# Side-chain swaps in a nanobody against a Rhizobium RelE/ParE toxin

The target is a RelE/ParE family toxin from a toxin-antitoxin system of an unclassified Rhizobium: MKLAVKPAARDDMLLQLSYLAERGGEELGLRFLHAAEQSFVRLLEYPNSGTPTTFGNSKLAGIRSWPVPGFEDIRAYYTVENGSVTILRVLHGRRNVVGILGGN

The starting binder is a 120-residue nanobody (VHH): EVQLVESGGGLVQAGGSLRLSCAASGFTISDTIIYWYRQAPGKEREWVAAISALGFTAYADSVKGRFTISRDNSKNTVYLQMNSLKPEDTAVYYCNVVRFFNIDSYKRYWGQGTQVTVSS

The site is largely helical. Target Leu30, Leu33 and Phe40 offer nonpolar surface among the charged Glu26, Glu27, Arg31 and Glu37, while target Met13, Leu14 and Leu17 form a neighbouring hydrophobic patch. Numbering is sequential along each chain and follows no antibody scheme.

All structures and outcomes here are a model's predictions, plausible but untested by experiment. Each mutant is made from the running best, initially the starting nanobody, and compared with it.

## Ile33 to Tyr, Ser52 to Ala, Ala53 to Trp and Phe100 to Gln

Binder Ile33, in CDR1, rests on target Leu30 and Leu33, and Phe100, in CDR3, on target Leu30 and His34. In CDR2, Ser52 and the Ala53 backbone hydrogen-bond to target Glu37. The mutant ranks lower and cannot be placed reliably. Crowding, a missing hydroxyl or reduced hydrophobic cover could each contribute.

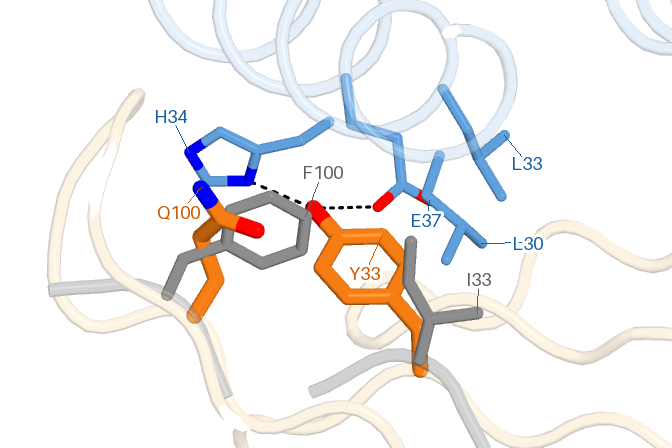
Ile33 to Tyr and Phe100 to Gln, old side chains gray and new ones orange, with target Leu30, Leu33, His34 and Glu37 in blue. Each close-up shows one of several predicted models, with close polar atoms joined by dashes; only those that persist from model to model count as bonds in the text.

## Leu54 to Pro, Phe100 to Tyr, Asp104 to Ala and Arg108 to Glu

Binder Leu54 lies against target Glu37 and Phe40, and Phe100 against target Leu30 and His34. In CDR3, Asp104 and Arg108 form salt bridges with target Arg31 and Glu26, respectively. This combination ranks lower, with no dependable binding geometry. Removing both complementary charges is a plausible cause, though proline may also distort CDR2.

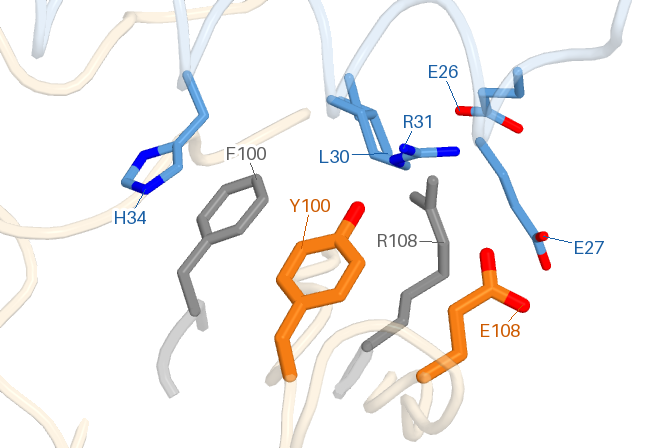
Phe100 to Tyr and Arg108 to Glu, overlaid on the earlier pose with target Glu26, Glu27, Leu30, Arg31 and His34.

## Asp31 to Gly

Glycine replaces a CDR1 aspartate that has no steady contact with the target. The swap ranks lower and leaves the nanobody's placement uncertain. The contacts do not explain why.

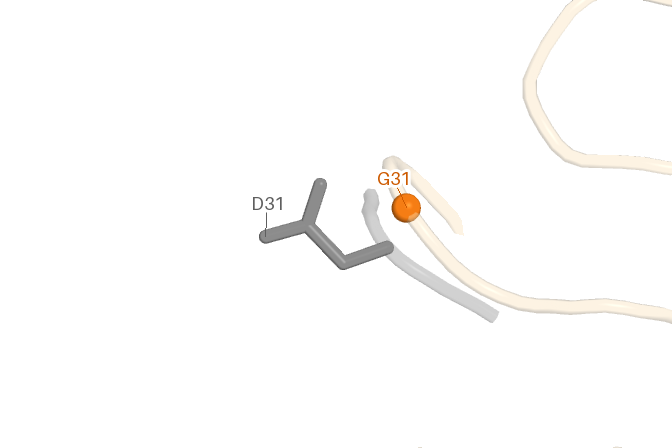
Asp31 to Gly, with no target residue near enough to draw.

## Phe56 to Trp

Tryptophan enlarges a CDR2 ring that sits against target Val5 and Met13. The mutant ranks lower, and no clear pose emerges. The indole may be too bulky for this surface.

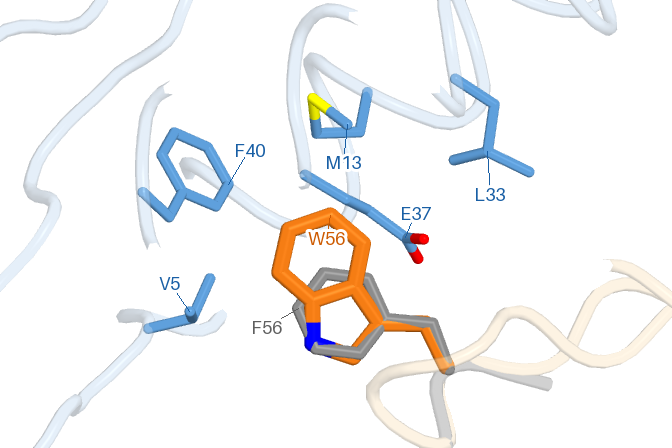
Phe56 to Trp beside target Val5, Met13, Leu33, Glu37 and Phe40.

## Ala58 to Arg

Arginine takes the place of a CDR2 alanine that only grazes target Leu14. The mutant ranks far higher and becomes the running best. Arg58 lies along target Leu14 and Leu17, suggesting that its long aliphatic stem covers a patch that a methyl group can hardly reach. Elsewhere, the binder's Leu54 gains a backbone hydrogen bond to target Glu37, while framework Tyr37 loses its bond to target Glu26.

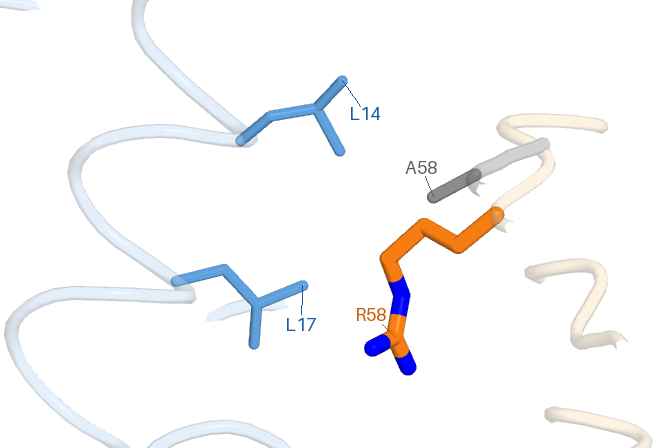
Ala58 to Arg beside target Leu14 and Leu17.

## Phe100 to Tyr

This swap adds a hydroxyl to the ring covering target Leu30 and His34. It ranks far lower, and the model finds no convincing arrangement of the complex. The ring's tip may lack the room or the hydrogen-bond partner that a hydroxyl needs.

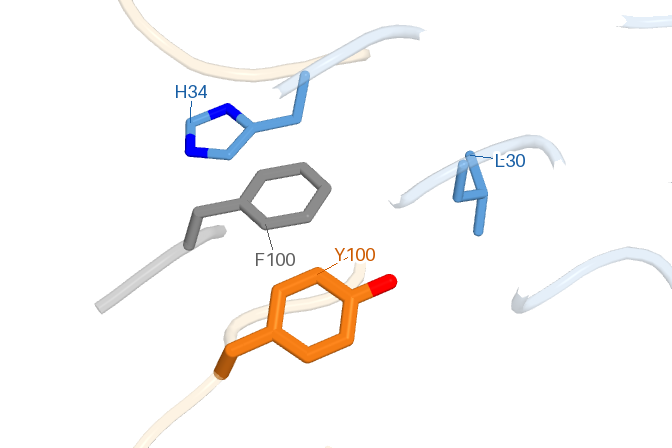
Phe100 to Tyr, overlaid on the earlier pose with target Leu30 and His34.

## Tyr35 to Lys, Arg58 to Gly, Phe100 to Leu and Ile103 to Tyr

Binder Tyr35 and Phe100 both touch target Leu30, Arg58 covers target Leu14 and Leu17, and Ile103 meets target Ala35 and Pro69. Together the swaps rank far lower, without a reliable pose. Removing the Arg58 side chain probably hurts, as might a charge beside target Leu30, but their effects cannot be separated.

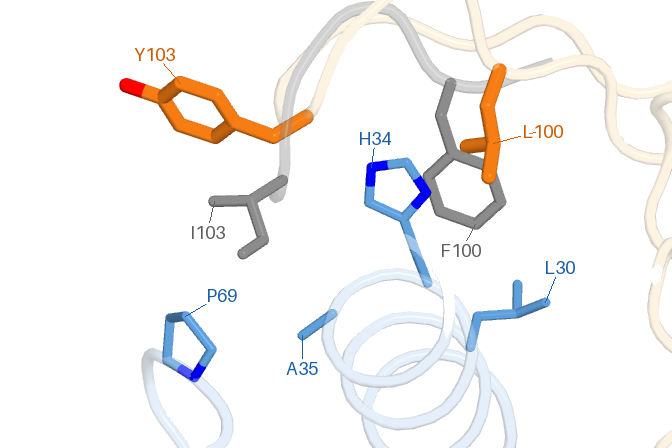
Ile103 to Tyr and Phe100 to Leu beside target Leu30, His34, Ala35 and Pro69.

## Leu54 to Glu, Phe56 to Ser, Phe100 to Tyr and Ile103 to Leu

Binder Leu54 and Phe56 both border target Glu37 and reach target Phe40 and Met13, respectively. Phe100 and Ile103 have contacts that include target His34 and Ala35. The mutant ranks far lower and its docking is unresolved. Tyr100 is already unfavorable alone, and Glu54 could add repulsion from target Glu37.

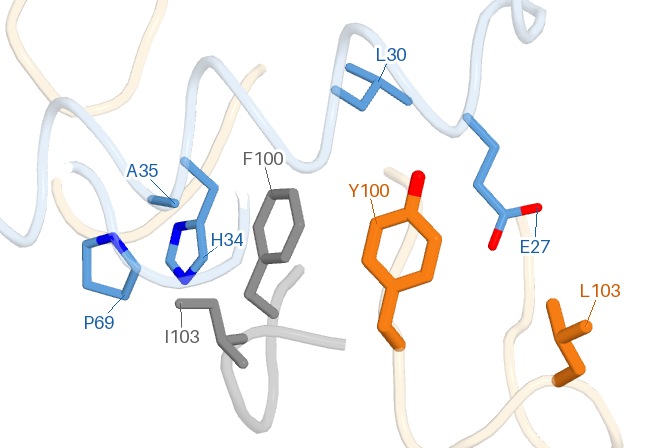
Ile103 to Leu and Phe100 to Tyr, overlaid on the earlier pose with target Glu27, Leu30, His34, Ala35 and Pro69.

## Ile33 to Gln, Asp104 to His, Tyr106 to Ala and Arg108 to Glu

In the running best, Ile33 covers target Leu30 and Leu33, and Tyr106 leans on target Glu27. Binder Asp104 only brushes target Arg31, as Arg108 does target Glu26 and Leu30. These swaps rank far lower, leaving no trustworthy contacts to inspect. Lost nonpolar packing and an acid facing target Glu26 are both possible causes.

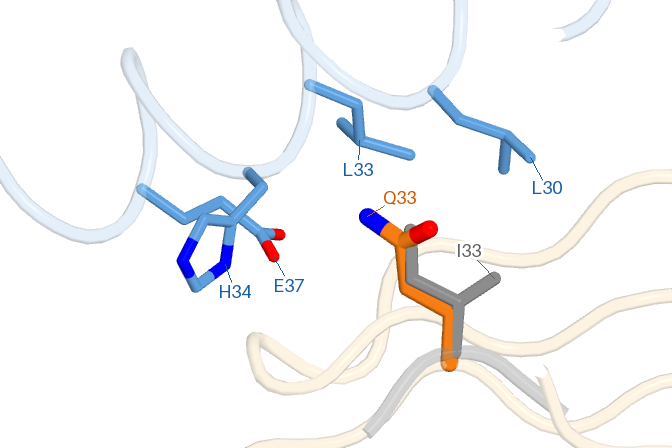
Ile33 to Gln, overlaid on the earlier pose with target Leu30, Leu33, His34 and Glu37.

## Tyr106 to Phe

Here the CDR3 ring lying on target Glu27 loses its hydroxyl. Ranking higher, this mutant becomes the running best, with Arg58 retained. Phe106 touches target Leu30 as well as Glu27, so the less polar ring may settle more readily against the leucine.

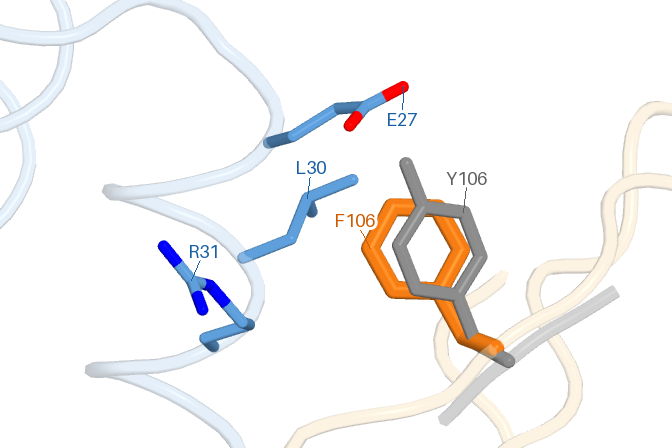
Tyr106 to Phe beside target Glu27, Leu30 and Arg31.

## Tyr35 to Leu, Ser52 to Tyr, Leu54 to Tyr and Phe106 to Ser

Binder Tyr35 and Phe106 contact target Leu30, while Ser52 and the Leu54 backbone hydrogen-bond to target Glu37. The result ranks far lower and has no well-defined pose. Two tyrosines may crowd target Glu37, and the smaller residues at 35 and 106 may uncover target Leu30.

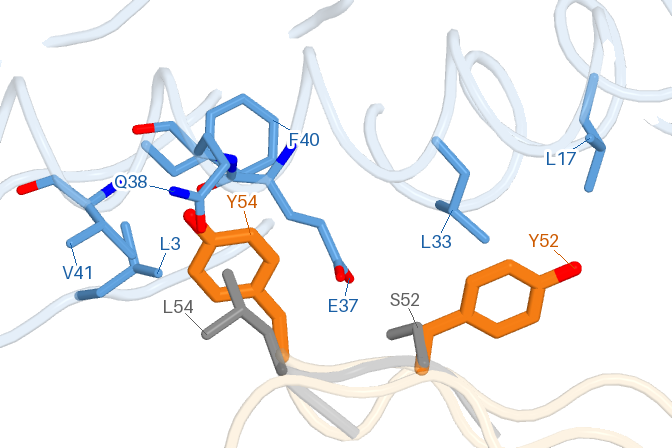
Leu54 to Tyr and Ser52 to Tyr, overlaid on the earlier pose with target residues including Leu3, Leu33, Glu37 and Phe40.

## Phe56 to Ile

A branched aliphatic chain replaces the ring at 56, which now rests on target Arg10. The mutant ranks lower, although Ile56 reaches target Met13 and Leu14 in addition to Arg10. The contacts do not account for the drop: touching more residues need not improve a design.

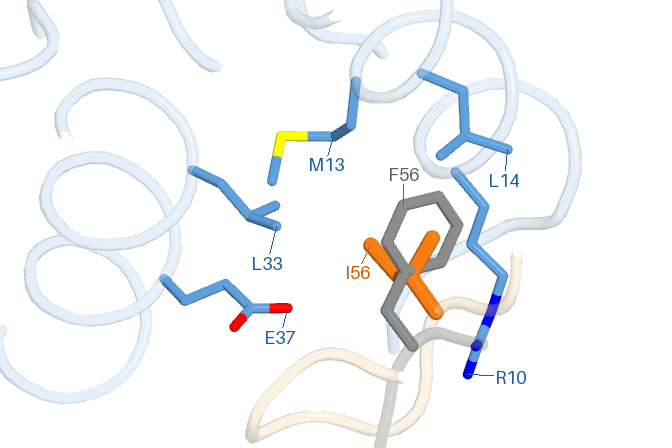
Phe56 to Ile beside target Arg10, Met13, Leu14, Leu33 and Glu37.

## Tyr35 to Arg, Phe56 to Ile, Phe100 to Leu and Phe106 to Tyr

The binder's rings at 35, 100 and 106 all meet target Leu30, and Phe56 meets target Arg10. This mutant ranks far lower and docks differently. Arg35 forms a salt bridge with target Glu26, Ile56 moves to target Leu15, and Tyr106 lies on target Leu30 and Leu33. Leu100 contacts target Arg10, Leu14 and Leu33, with a backbone hydrogen bond to that arginine. Disrupting the aromatic cluster may remove what holds the earlier orientation.

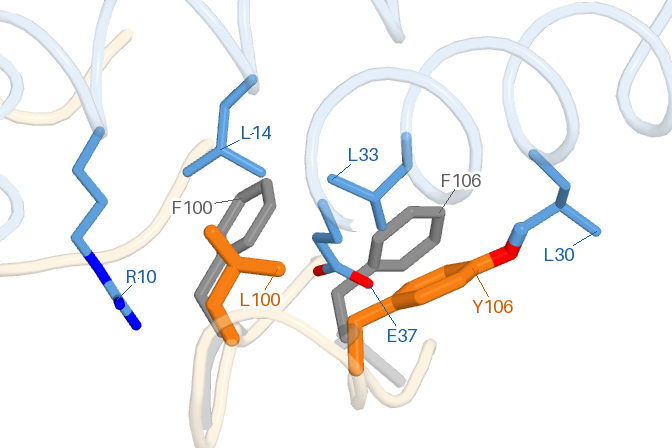
Phe106 to Tyr and Phe100 to Leu, with the binders superimposed beside target Arg10, Leu14, Leu30, Leu33 and Glu37.

## Asp31 to Gly, Phe56 to Ile, Arg99 to Lys and Lys107 to Val

Of these binder residues only Phe56 has a steady partner, target Arg10. The mutant ranks higher, and all four swaps join the running best. Gly31 lightly touches target His34, Ile56 spans target Arg10, Met13 and Leu14, and Lys99 and Val107 make no lasting contact. Binder Leu54 also gains target Leu3, and Phe100 gains target Arg31.

Gly31 and Ile56 each rank lower as single swaps, the former in the starting nanobody, so their effects appear to depend on context. A subtle adjustment of the loops is possible, but no one swap can take the credit.

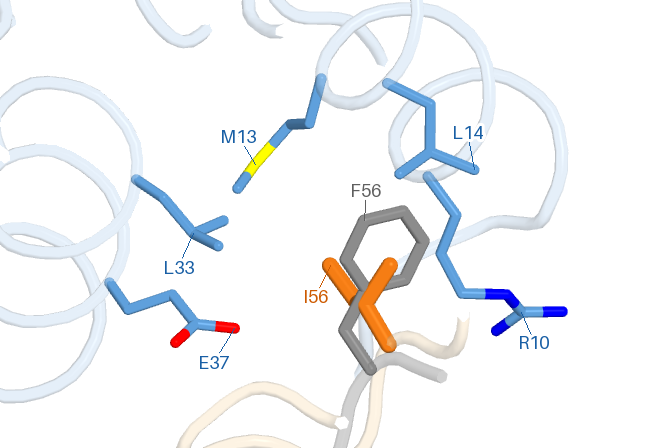
Phe56 to Ile among target Arg10, Met13, Leu14, Leu33 and Glu37.

## Gly31 to Leu, Ile56 to Leu, Asp104 to Ser and Phe106 to Trp

Binder Gly31 skims target His34, and Ile56 covers target Arg10, Met13 and Leu14. Asp104 pairs with target Arg31, and Phe106 sits on target Glu27 and Leu30. The combination ranks far lower, with its position on the toxin undetermined. Added bulk at 31 and 106, or the missing salt bridge, could be responsible.

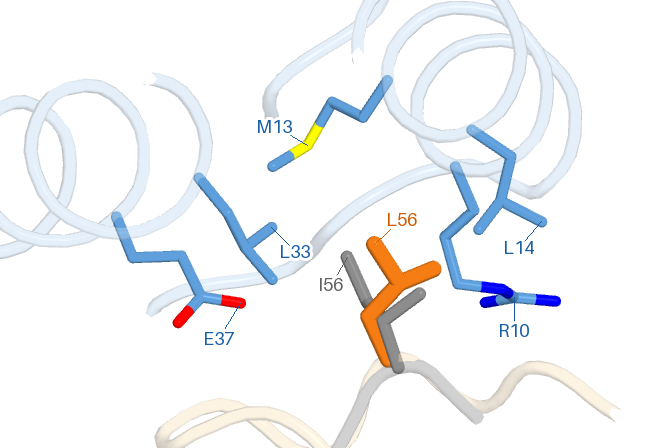
Ile56 to Leu beside target Arg10, Met13, Leu14, Leu33 and Glu37.

## Phe101 to Val

Valine replaces a CDR3 ring with no consistent target contact. The mutant ranks about the same, and the running best keeps Phe101. Val101 finds no steady partner either, which suggests that this side chain contributes little to the interface.

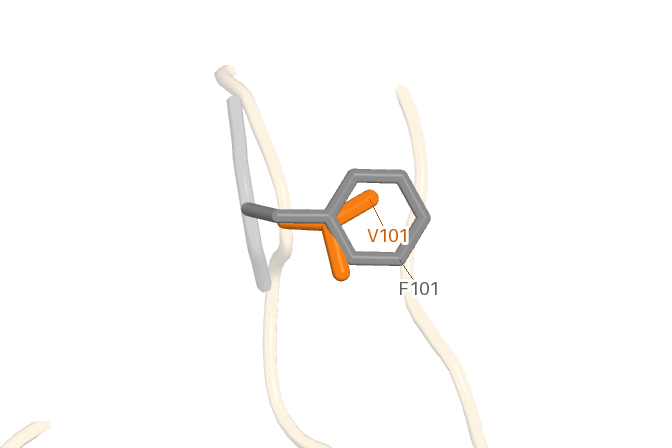
Phe101 to Val, with no target residue near enough to draw.

## Arg108 to Glu

This swap reverses the charge of the CDR3 residue that forms a salt bridge with target Glu26. It ranks far lower. Glu108 has no stable contact and the pose shifts: binder Leu54 loses its backbone bond to target Glu37, Arg58 leaves target Leu14, and Val98 leaves target Leu30. Exchanging attraction for repulsion probably displaces the nanobody enough to disturb CDR2 as well.

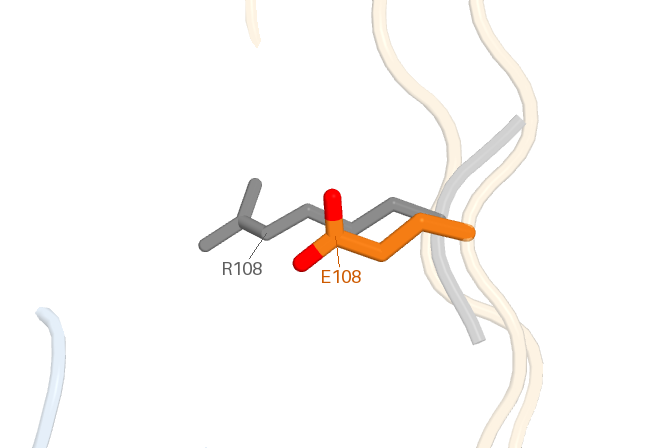
Arg108 to Glu, with the binders superimposed and no target residue near enough to draw.

## The resulting design and the target's preferences

The overall best carries Asp31 to Gly, Phe56 to Ile, Ala58 to Arg, Arg99 to Lys, Tyr106 to Phe and Lys107 to Val. It ranks far higher than the start, and its interface is predicted with confidence.

Its sequence is: EVQLVESGGGLVQAGGSLRLSCAASGFTISGTIIYWYRQAPGKEREWVAAISALGITRYADSVKGRFTISRDNSKNTVYLQMNSLKPEDTAVYYCNVVKFFNIDSFVRYWGQGTQVTVSS

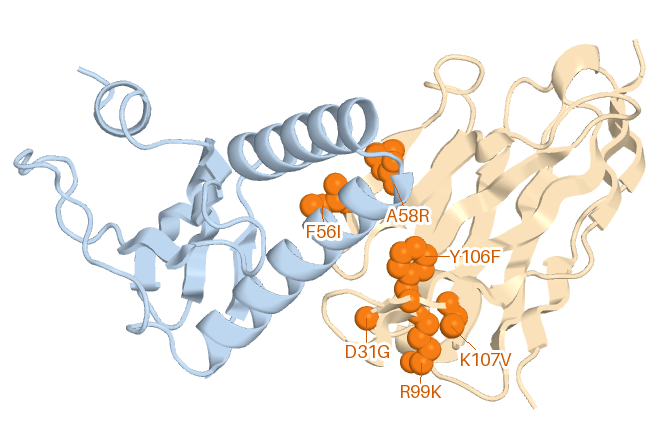
The whole final complex, with the target pale blue, the binder pale orange and side chains that differ from the start as orange spheres.

The predictions favor hydrophobic cover around target Leu30, supplied by binder Ile33, Tyr35, Val98, Phe100 and Phe106. Single swaps support phenylalanine over tyrosine at both 100 and 106. They also favor a long side chain at 58 that reaches target Leu14 and Leu17, although arginine is the only long one examined.

At target Glu37, the modelled interface uses the binder's small Ser52 and the backbone of Ala53 and Leu54 for hydrogen bonds. Nonpolar Leu54 and Ile56 extend the packing to target Phe40 and Met13, respectively, but isoleucine at 56 is favored only alongside its accompanying swaps. Complementary charges complete the site, with binder Arg108 facing target Glu26 and, on less direct evidence, Asp104 facing target Arg31.

The predictions argue against an acid at binder position 108, tyrosine at 100 and tryptophan at 56. More tentatively, since the evidence comes from combined swaps, they disfavor bulky residues at 52 to 54 and small or polar replacements in the cluster around target Leu30.